# A helical minibinder against a peptidase S1 domain-containing protein

The surface covered by the binder is made of short strands and lysine-bearing loops, with a little helix at one edge. It offers exposed methionines, backbone groups and positive charges. The target is a peptidase S1 domain-containing protein from Eubacteriales, and the sequence here may be just one domain of it. All structures and binding effects below are computed, with none measured.

Target: MIGWGTATLGNPSMKKCAFCKYWYDPTCEMIAPSTAGRWKYKMGVKRPCRLKKNVEMKSSISCSNFECKL

Starting binder: SLALENFSDEELYRGELISADIIDKNFKKVDAFVNKQKKKGKFDAKDFAKFAKKVAPGKSKKEIIVFQDDVEQMWYAAVANS

Predicted starting complex, target first:
């Protein structure tokens, strides 16, 4: 089982595919709120990114085209 | 990758945590390395080994194998986007 990673809202740690509007997760099932201002994401999950010609990107990957969906 | 096929779930999770931490702390350097490999036209394992010693000093090759795979995927995605 791959576990959960953590990220903080408004922090560079949030700049991951799991939190990006272009990464395929229409039900937002790969993320969940944790404590105030903190979020968790499922690590090791690969899904298409529509900015990268649907190349599958791991949930934890950062990129410069990130746009937060939250 | 083939290198990750023999990892237990616990080893993969630990590798994912290590990789995420390195990337969180060094994103600009990682991005610059990826762009350098993009201009080179390949992901060079020797270049990566030197880079990894800078951003992950004291980590063994096994401890950073997930990080290597992640950076290689970032490179592949950068090539596909161009």
């Amino acid at each position: 089982m791959i576990g959960w990673g953590t990220a903080t809202l408004g922090n560079p740690s949030m700049k991951k595919c799991a939190f990006c509007k272009y990464w395929y997760d229409p039900t937002c099932e790969m993320i969940a709120p944790s404590t105030a201002g903190r979020w968790k994401y499922k690590m090791g999950v690969k899904r298409p990114c529509r900015l990268k010609k649907n190349v599958e990107m791991k949930s934890s990957i950062s990129c410069s085209n990130f746009e937060c969906k939250l | 990758s083939l290198a990750l096929e023999n990892f237990s779930d616990e080893e993969l999770y630990r590798g994912e945590l290590i990789s995420a931490d390195i990337i969180d702390k060094n994103f600009k350097k990682v991005d610059a390395f990826v762009n350098k490999q993009k201009k080179k036209g390949k992901f060079d394992a020797k270049d990566f080994a030197k880079f990894a010693k800078k951003v992950a000093p004291g980590k063994s090759k096994k401890e950073i194998i997930v990080f290597q795979d992640d950076v290689e995927q970032m490179w592949y995605a950068a090539v596909a986007n161009s």

The 82-residue binder meets this surface with helices 1 and 3. Each step makes one mutation in the template, meaning the best design so far, and is compared with it.

## Helix 1 beside the target's Met43 and Lys58

Step 1. The interface with the target after p.Glu16Tyr is predicted to be far less stable. In the template, the binder's Glu16 lies against target Met43 and forms a salt bridge with target Lys58. Tyrosine trades a flexible acid for a bulky neutral ring, which may suit this partly polar spot poorly. The variant cannot be placed reliably on the target, so its contacts are unknown.

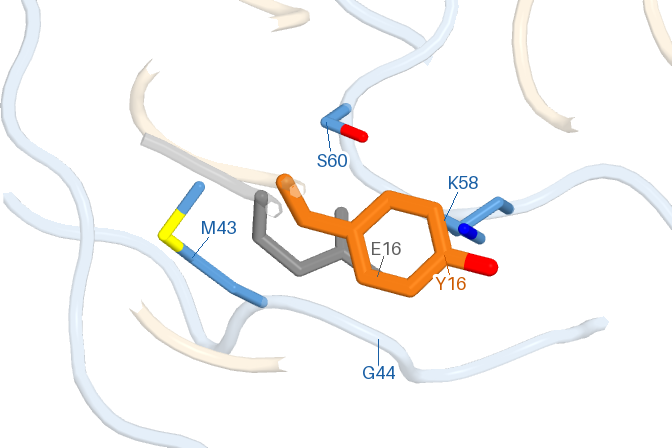
p.Glu16Tyr, laid onto the template's pose near Met43 and Lys58, with the old side chain gray, the new one orange and target residues blue. Only one of the repeated predictions is pictured each time, with dashes for its possible hydrogen bonds; only those that persist from model to model count as bonds in the text.

Step 2. For p.Glu16Pro, predicted binding is much lower, and the binder's position is again uncertain. Proline cannot reproduce glutamate's reach or polarity. It also lacks the backbone NH that a helix uses for hydrogen bonding, so it may distort helix 1.

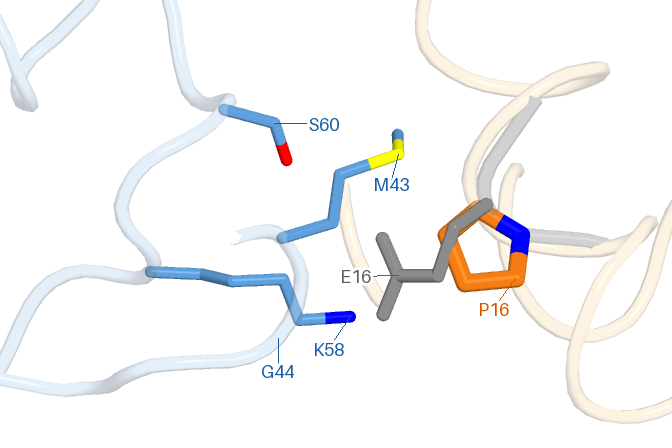
p.Glu16Pro, overlaid on the template's pose, with target Met43, Gly44, Lys58 and Ser60.

Step 3. In this model, p.Glu16Phe appears to leave the binder far worse at binding, with no dependable placement. A nonpolar ring can be a good neighbour for methionine, but all three replacements remove the carboxylate, suggesting that polar interactions matter here. Glu16 stays.

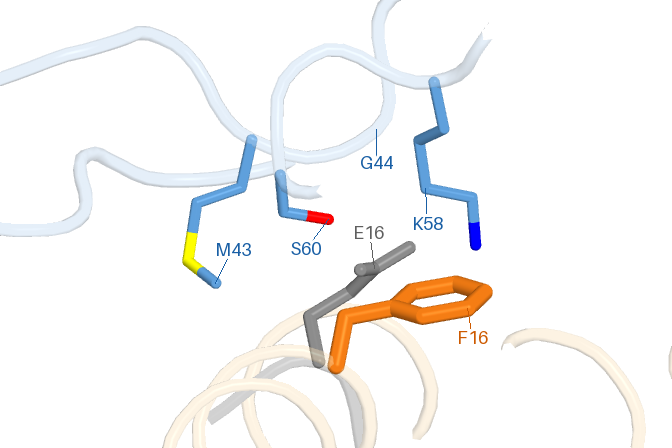
p.Glu16Phe, superimposed on the template's pose beside target Met43 and Lys58.

## Helix 3 along the target's Lys52 to Ile61

Step 4. Summary for p.Ala77Met: a large predicted setback. The binder's Ala77, on helix 3, rests against target Lys52 and Met57. No credible complex emerges with methionine. Alanine's methyl group plausibly makes a close, nonpolar fit that a longer chain disturbs.

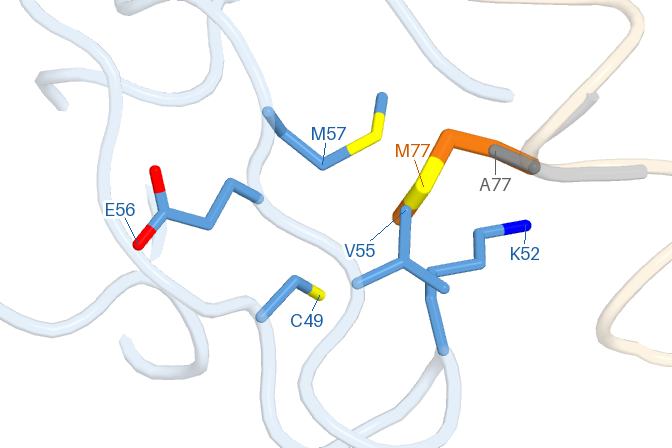
p.Ala77Met, laid onto the template's pose near target Lys52, Val55 and Met57.

Step 5. After p.Asp70Ala, the modelled interface is far less stable. The binder's Asp70 forms a salt bridge with target Lys58 and touches target Ile61. Alanine suits a helix but has no charge to offer the lysine, a likely reason that the variant finds no clear binding position.

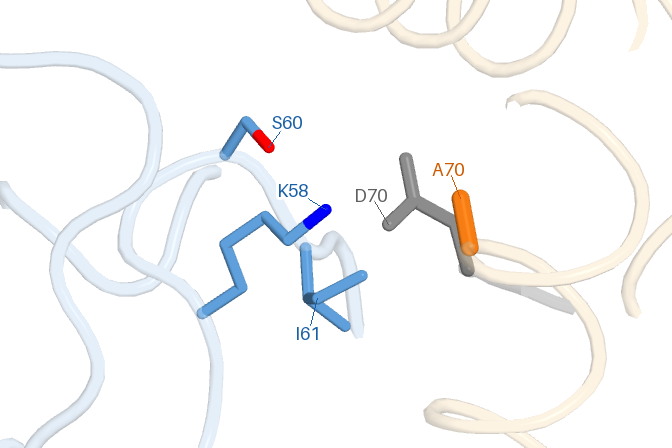
p.Asp70Ala, overlaid on the template's pose, with target Lys58, Ser60 and Ile61.

Step 6. For p.Ala80Phe, computed binding drops sharply. Near the end of helix 3, the binder's Ala80 hydrogen-bonds through its backbone to target Lys53. Phenylalanine has the same backbone groups, but its ring may prevent so close an approach. The variant's placement is too uncertain to check this.

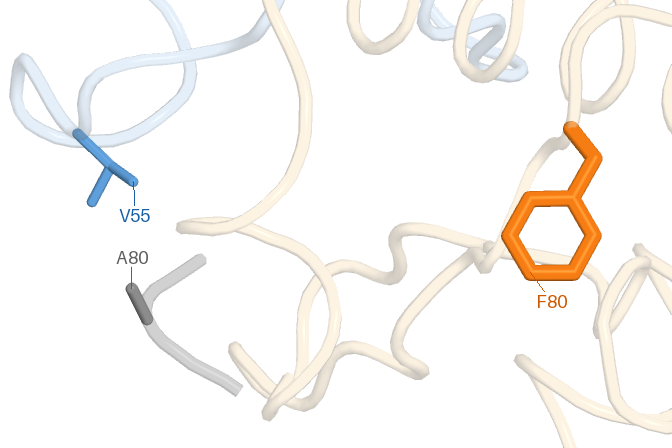
p.Ala80Phe, superimposed on the template's pose beside target Val55.

Step 7. The mutation p.Ala80Ile appears to make the modelled binder much worse at binding, and it too leaves the complex unresolved. Isoleucine is smaller than phenylalanine but branches right next to the backbone. Together, the two results suggest little spare room at this end of the helix.

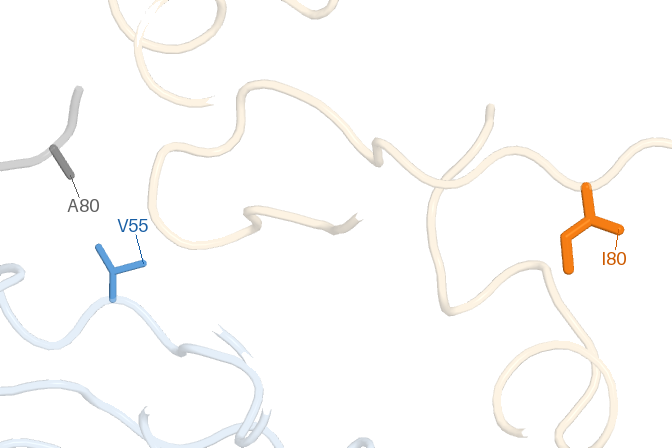
p.Ala80Ile, laid onto the template's pose next to target Val55.

Step 8. The prediction for p.Asp70Glu is a major setback. Glutamate keeps the negative charge that pairs with target Lys58 and adds only one methylene, yet no trustworthy arrangement results. Charge alone is evidently insufficient. Aspartate's shorter reach may be what places the carboxylate well beside Lys58 and Ile61.

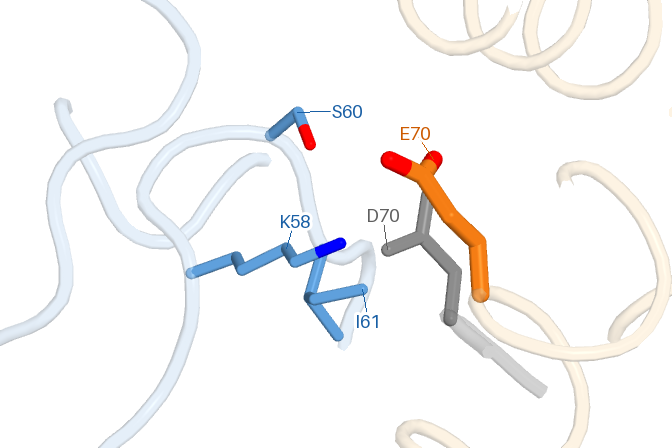
p.Asp70Glu in close-up with target Lys58, Ser60 and Ile61.

Step 9. The interface after p.Asp70Pro is expected to be much less stable, and the binder has no well-defined position. Proline removes the acid that meets target Lys58 and may also kink helix 3. This step cannot separate the two effects.

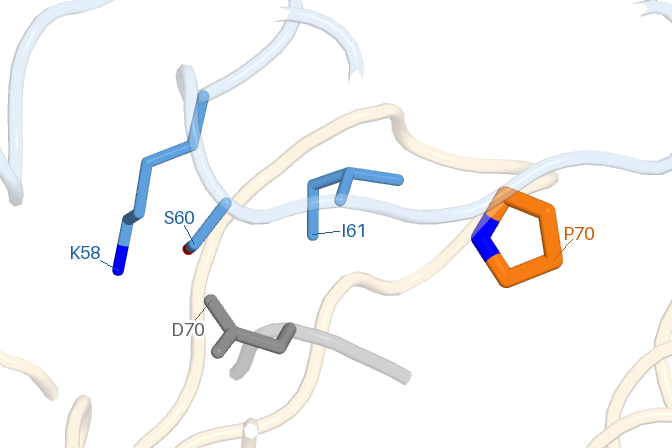
p.Asp70Pro, overlaid on the template's pose near target Lys58 and Ile61.

Step 10. For p.Ala77Ser, predicted binding is far lower, again without a reliable complex. Serine is only slightly larger than alanine, so bulk is probably not the whole explanation at this position. Its hydroxyl may be poorly accommodated against target Met57 and the hydrocarbon part of Lys52, and serine also favors helices less. The template is still the starting design.

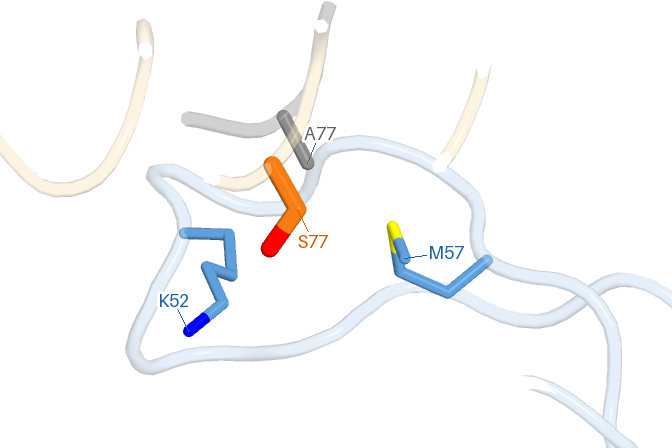
p.Ala77Ser in close-up with target Lys52 and Met57.

Step 11. In this model, p.Gln73Leu appears to leave the binder far better at binding. The binder's Gln73, on helix 3, hydrogen-bonds to the backbone of target Glu56 and Lys58 and lies against Met57. Leucine gives up the hydrogen bonds and keeps the methionine contact. A nonpolar, helix-favoring side chain plausibly suits Met57 better, while the amide's bonds may do little more than replace those it would make with water.

The binder's Glu16 also changes partners. It loses its salt bridge with target Lys58, gains hydrogen bonds to Ser60 and the Gly44 backbone, and now rests against Ser60. That particular salt bridge therefore seems dispensable when other polar partners are available. The Leu73 design becomes the template.

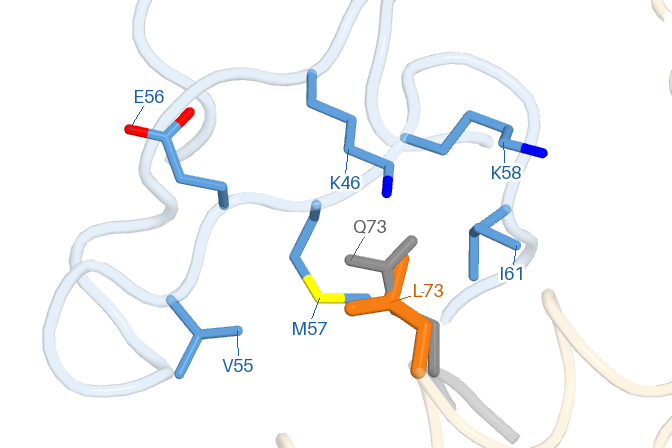
p.Gln73Leu in close-up with target Glu56, Met57, Lys58 and Ile61.

Step 12. Summary for p.Ala77Phe: a large setback in predicted binding. With Leu73 one helical turn away, Ala77 still sits against target Lys52 and Met57. The ring probably needs more space than this contact allows, although the variant cannot be positioned well enough to show a clash.

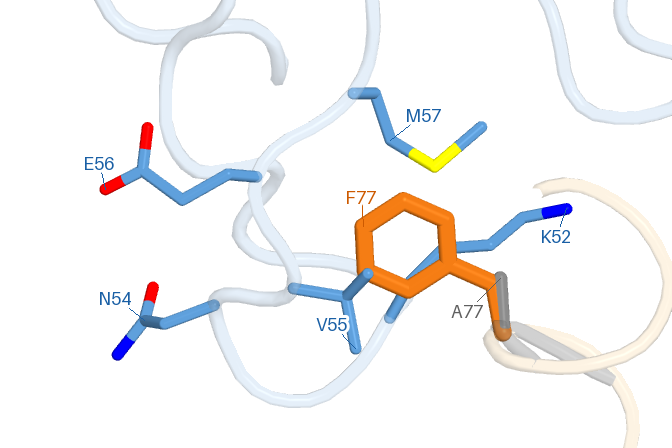
p.Ala77Phe, laid onto the template's pose near target Lys52, Val55 and Met57.

Step 13. After p.Asp70Gly, the computed interface is far less stable, with no convincing placement. Template Asp70 lies against target Lys58 and Ile61 and keeps its salt bridge to the lysine. Glycine removes the side chain altogether and may loosen the helix. Every replacement here has fared badly, which points to a need for both aspartate's charge and its length.

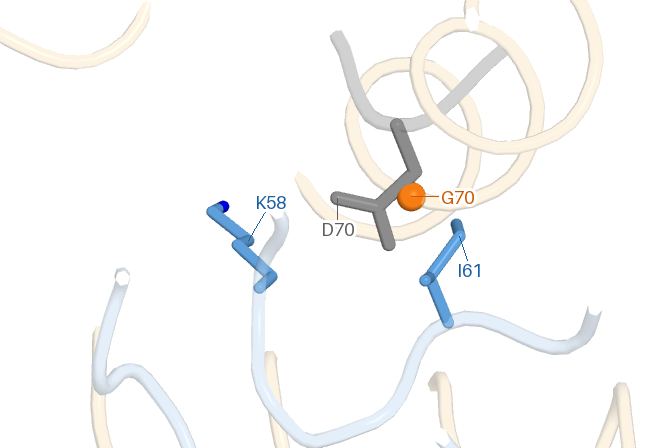
p.Asp70Gly in close-up with target Lys58 and Ile61.

## The target's Ser62 loop and Lys52 edge

Step 14. For p.Phe27Asn, modelled binding is much lower. The binder's Phe27, on helix 1, spreads across target Ser62, Cys63 and Ser64. Asparagine makes a hydrogen bond to Ser62 but loses that broad contact. Although the loop is rich in serine, covering it with a flat ring seems to be worth more than pairing with it through a small amide.

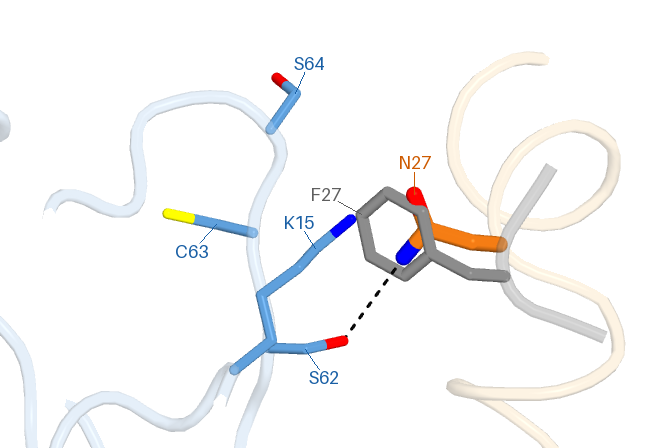
p.Phe27Asn in close-up with target Ser62, Cys63 and Ser64.

Step 15. The mutation p.Ala77Val is predicted to leave the binder far worse at binding, and its position on the target is unclear. Valine is a modest, nonpolar enlargement, but it is branched and less suited to a helix. Since methionine, serine and phenylalanine also fare poorly, the spot against target Lys52 and Met57 appears to call for alanine's small, nonpolar, helix-friendly character.

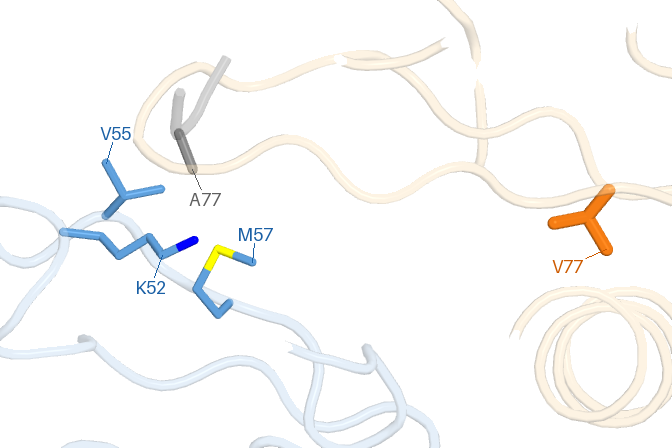
p.Ala77Val, superimposed on the template's pose with target Lys52, Val55 and Met57.

## Helix 1 near the target's Tyr41, Met43 and N-terminus

Step 16. Summary for p.Ala20Val: a predicted improvement. The binder's Ala20 only grazes target Lys16, Tyr41 and Ser60. Valine's contacts are also light, but extend to Met43, so its extra methyl groups may partly fill a gap.

Elsewhere, the binder's Glu16 regains its salt bridge with target Lys58, while losing its packing against that lysine and its hydrogen bond to the Gly44 backbone. The binder's Asp69 also forms a salt bridge with Lys58, and Leu73 now touches it. The gain may owe as much to this rearrangement as to valine's own contacts. The template now carries Val20 and Leu73.

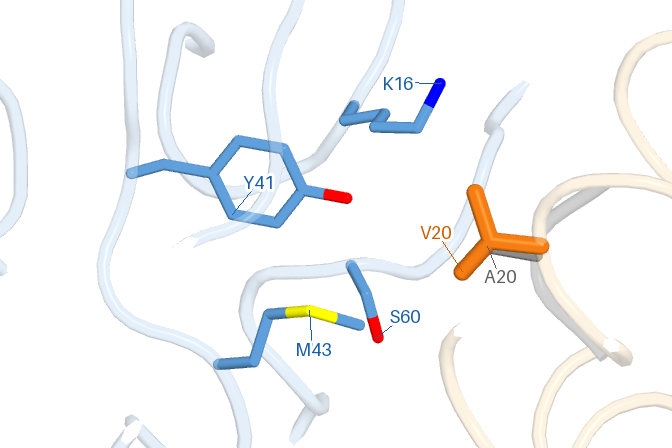
p.Ala20Val in close-up with target Lys16, Tyr41, Met43 and Ser60.

Step 17. The interface after p.Tyr13Met is predicted to be much less stable. The binder's Tyr13 lies against target Gly3 and Met43 and hydrogen-bonds to the backbone of Trp4. Methionine keeps none of this and touches Ile2 instead. Tyrosine's rigid ring and hydroxyl plausibly help hold the target's N-terminal strand, though their separate contributions are unknown.

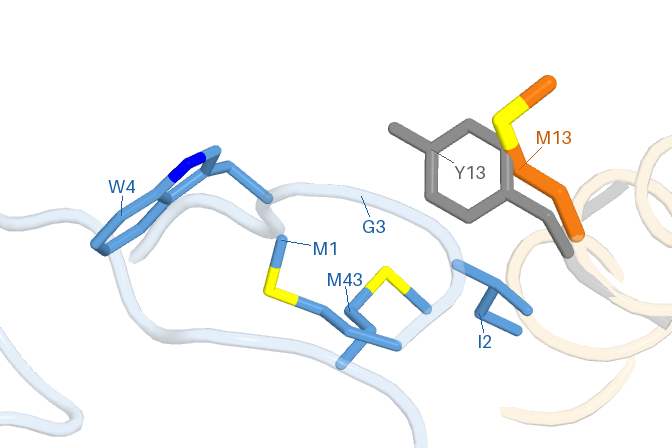
p.Tyr13Met in close-up with target Ile2, Gly3, Trp4 and Met43.

Step 18. For p.Val20Ser, computed binding is far lower. Serine exchanges valine's light contacts for a hydrogen bond to target Lys16. The binder's Asp24 gains a hydrogen bond to target Ser62, and Glu16 again bonds to the Gly44 backbone and rests against Lys58. However, both Glu16 and Asp69 lose their salt bridges with Lys58. With alanine and serine each behind valine, modest nonpolar bulk at position 20 seems to support a better arrangement around that lysine. Val20 stays.

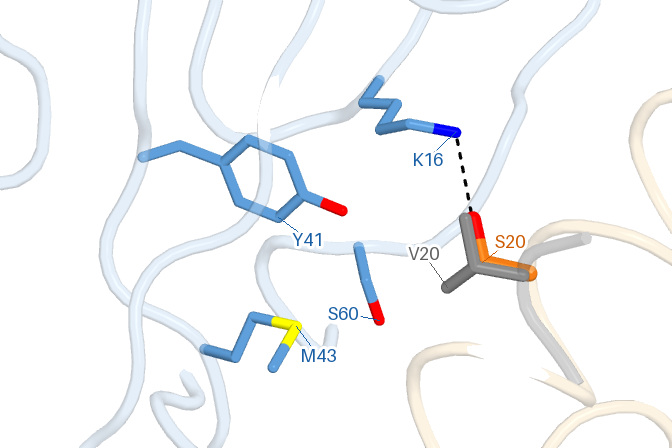
p.Val20Ser in close-up with target Lys16, Tyr41, Met43 and Ser60.

## What this target wants from a binder

The best design overall is p.Ala20Val + p.Gln73Leu. It is predicted to bind far better than the starting binder, and its interface is modelled with confidence.

Final binder: SLALENFSDEELYRGELISVDIIDKNFKKVDAFVNKQKKKGKFDAKDFAKFAKKVAPGKSKKEIIVFQDDVELMWYAAVANS

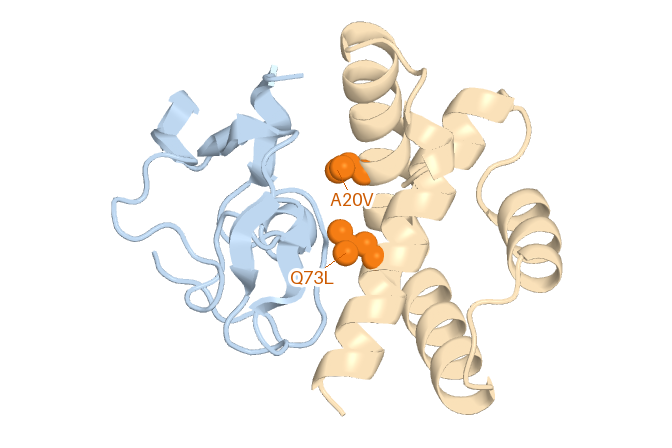
The whole final complex, with the target pale blue, the binder pale orange and the side chains that differ from the start shown as orange spheres.

On the binder's helix 1, the predictions favor tyrosine at 13 against the target's N-terminal strand and Met43, glutamate at 16 within reach of Lys58 and Ser60, a modest nonpolar residue such as valine at 20, and an aromatic ring at 27 over the Ser62 loop.

On helix 3, they favor aspartate at 70 beside target Lys58, leucine at 73 against Met57, Lys58 and Ile61, and alanines at 77 and 80, where the helix passes close to Lys52. The binder's Leu17, Asp24, Asp69, Tyr76 and Asn81 also make contacts, but their preferences are untested.

The predictions argue against removing the acids at 16 and 70, lengthening the one at 70, putting proline at either site, or enlarging the alanines at 77 and 80. They also disfavor replacing the ring at 13 with a flexible chain, or trading nonpolar contact at 20 and 27 for a hydrogen bond from a small polar side chain.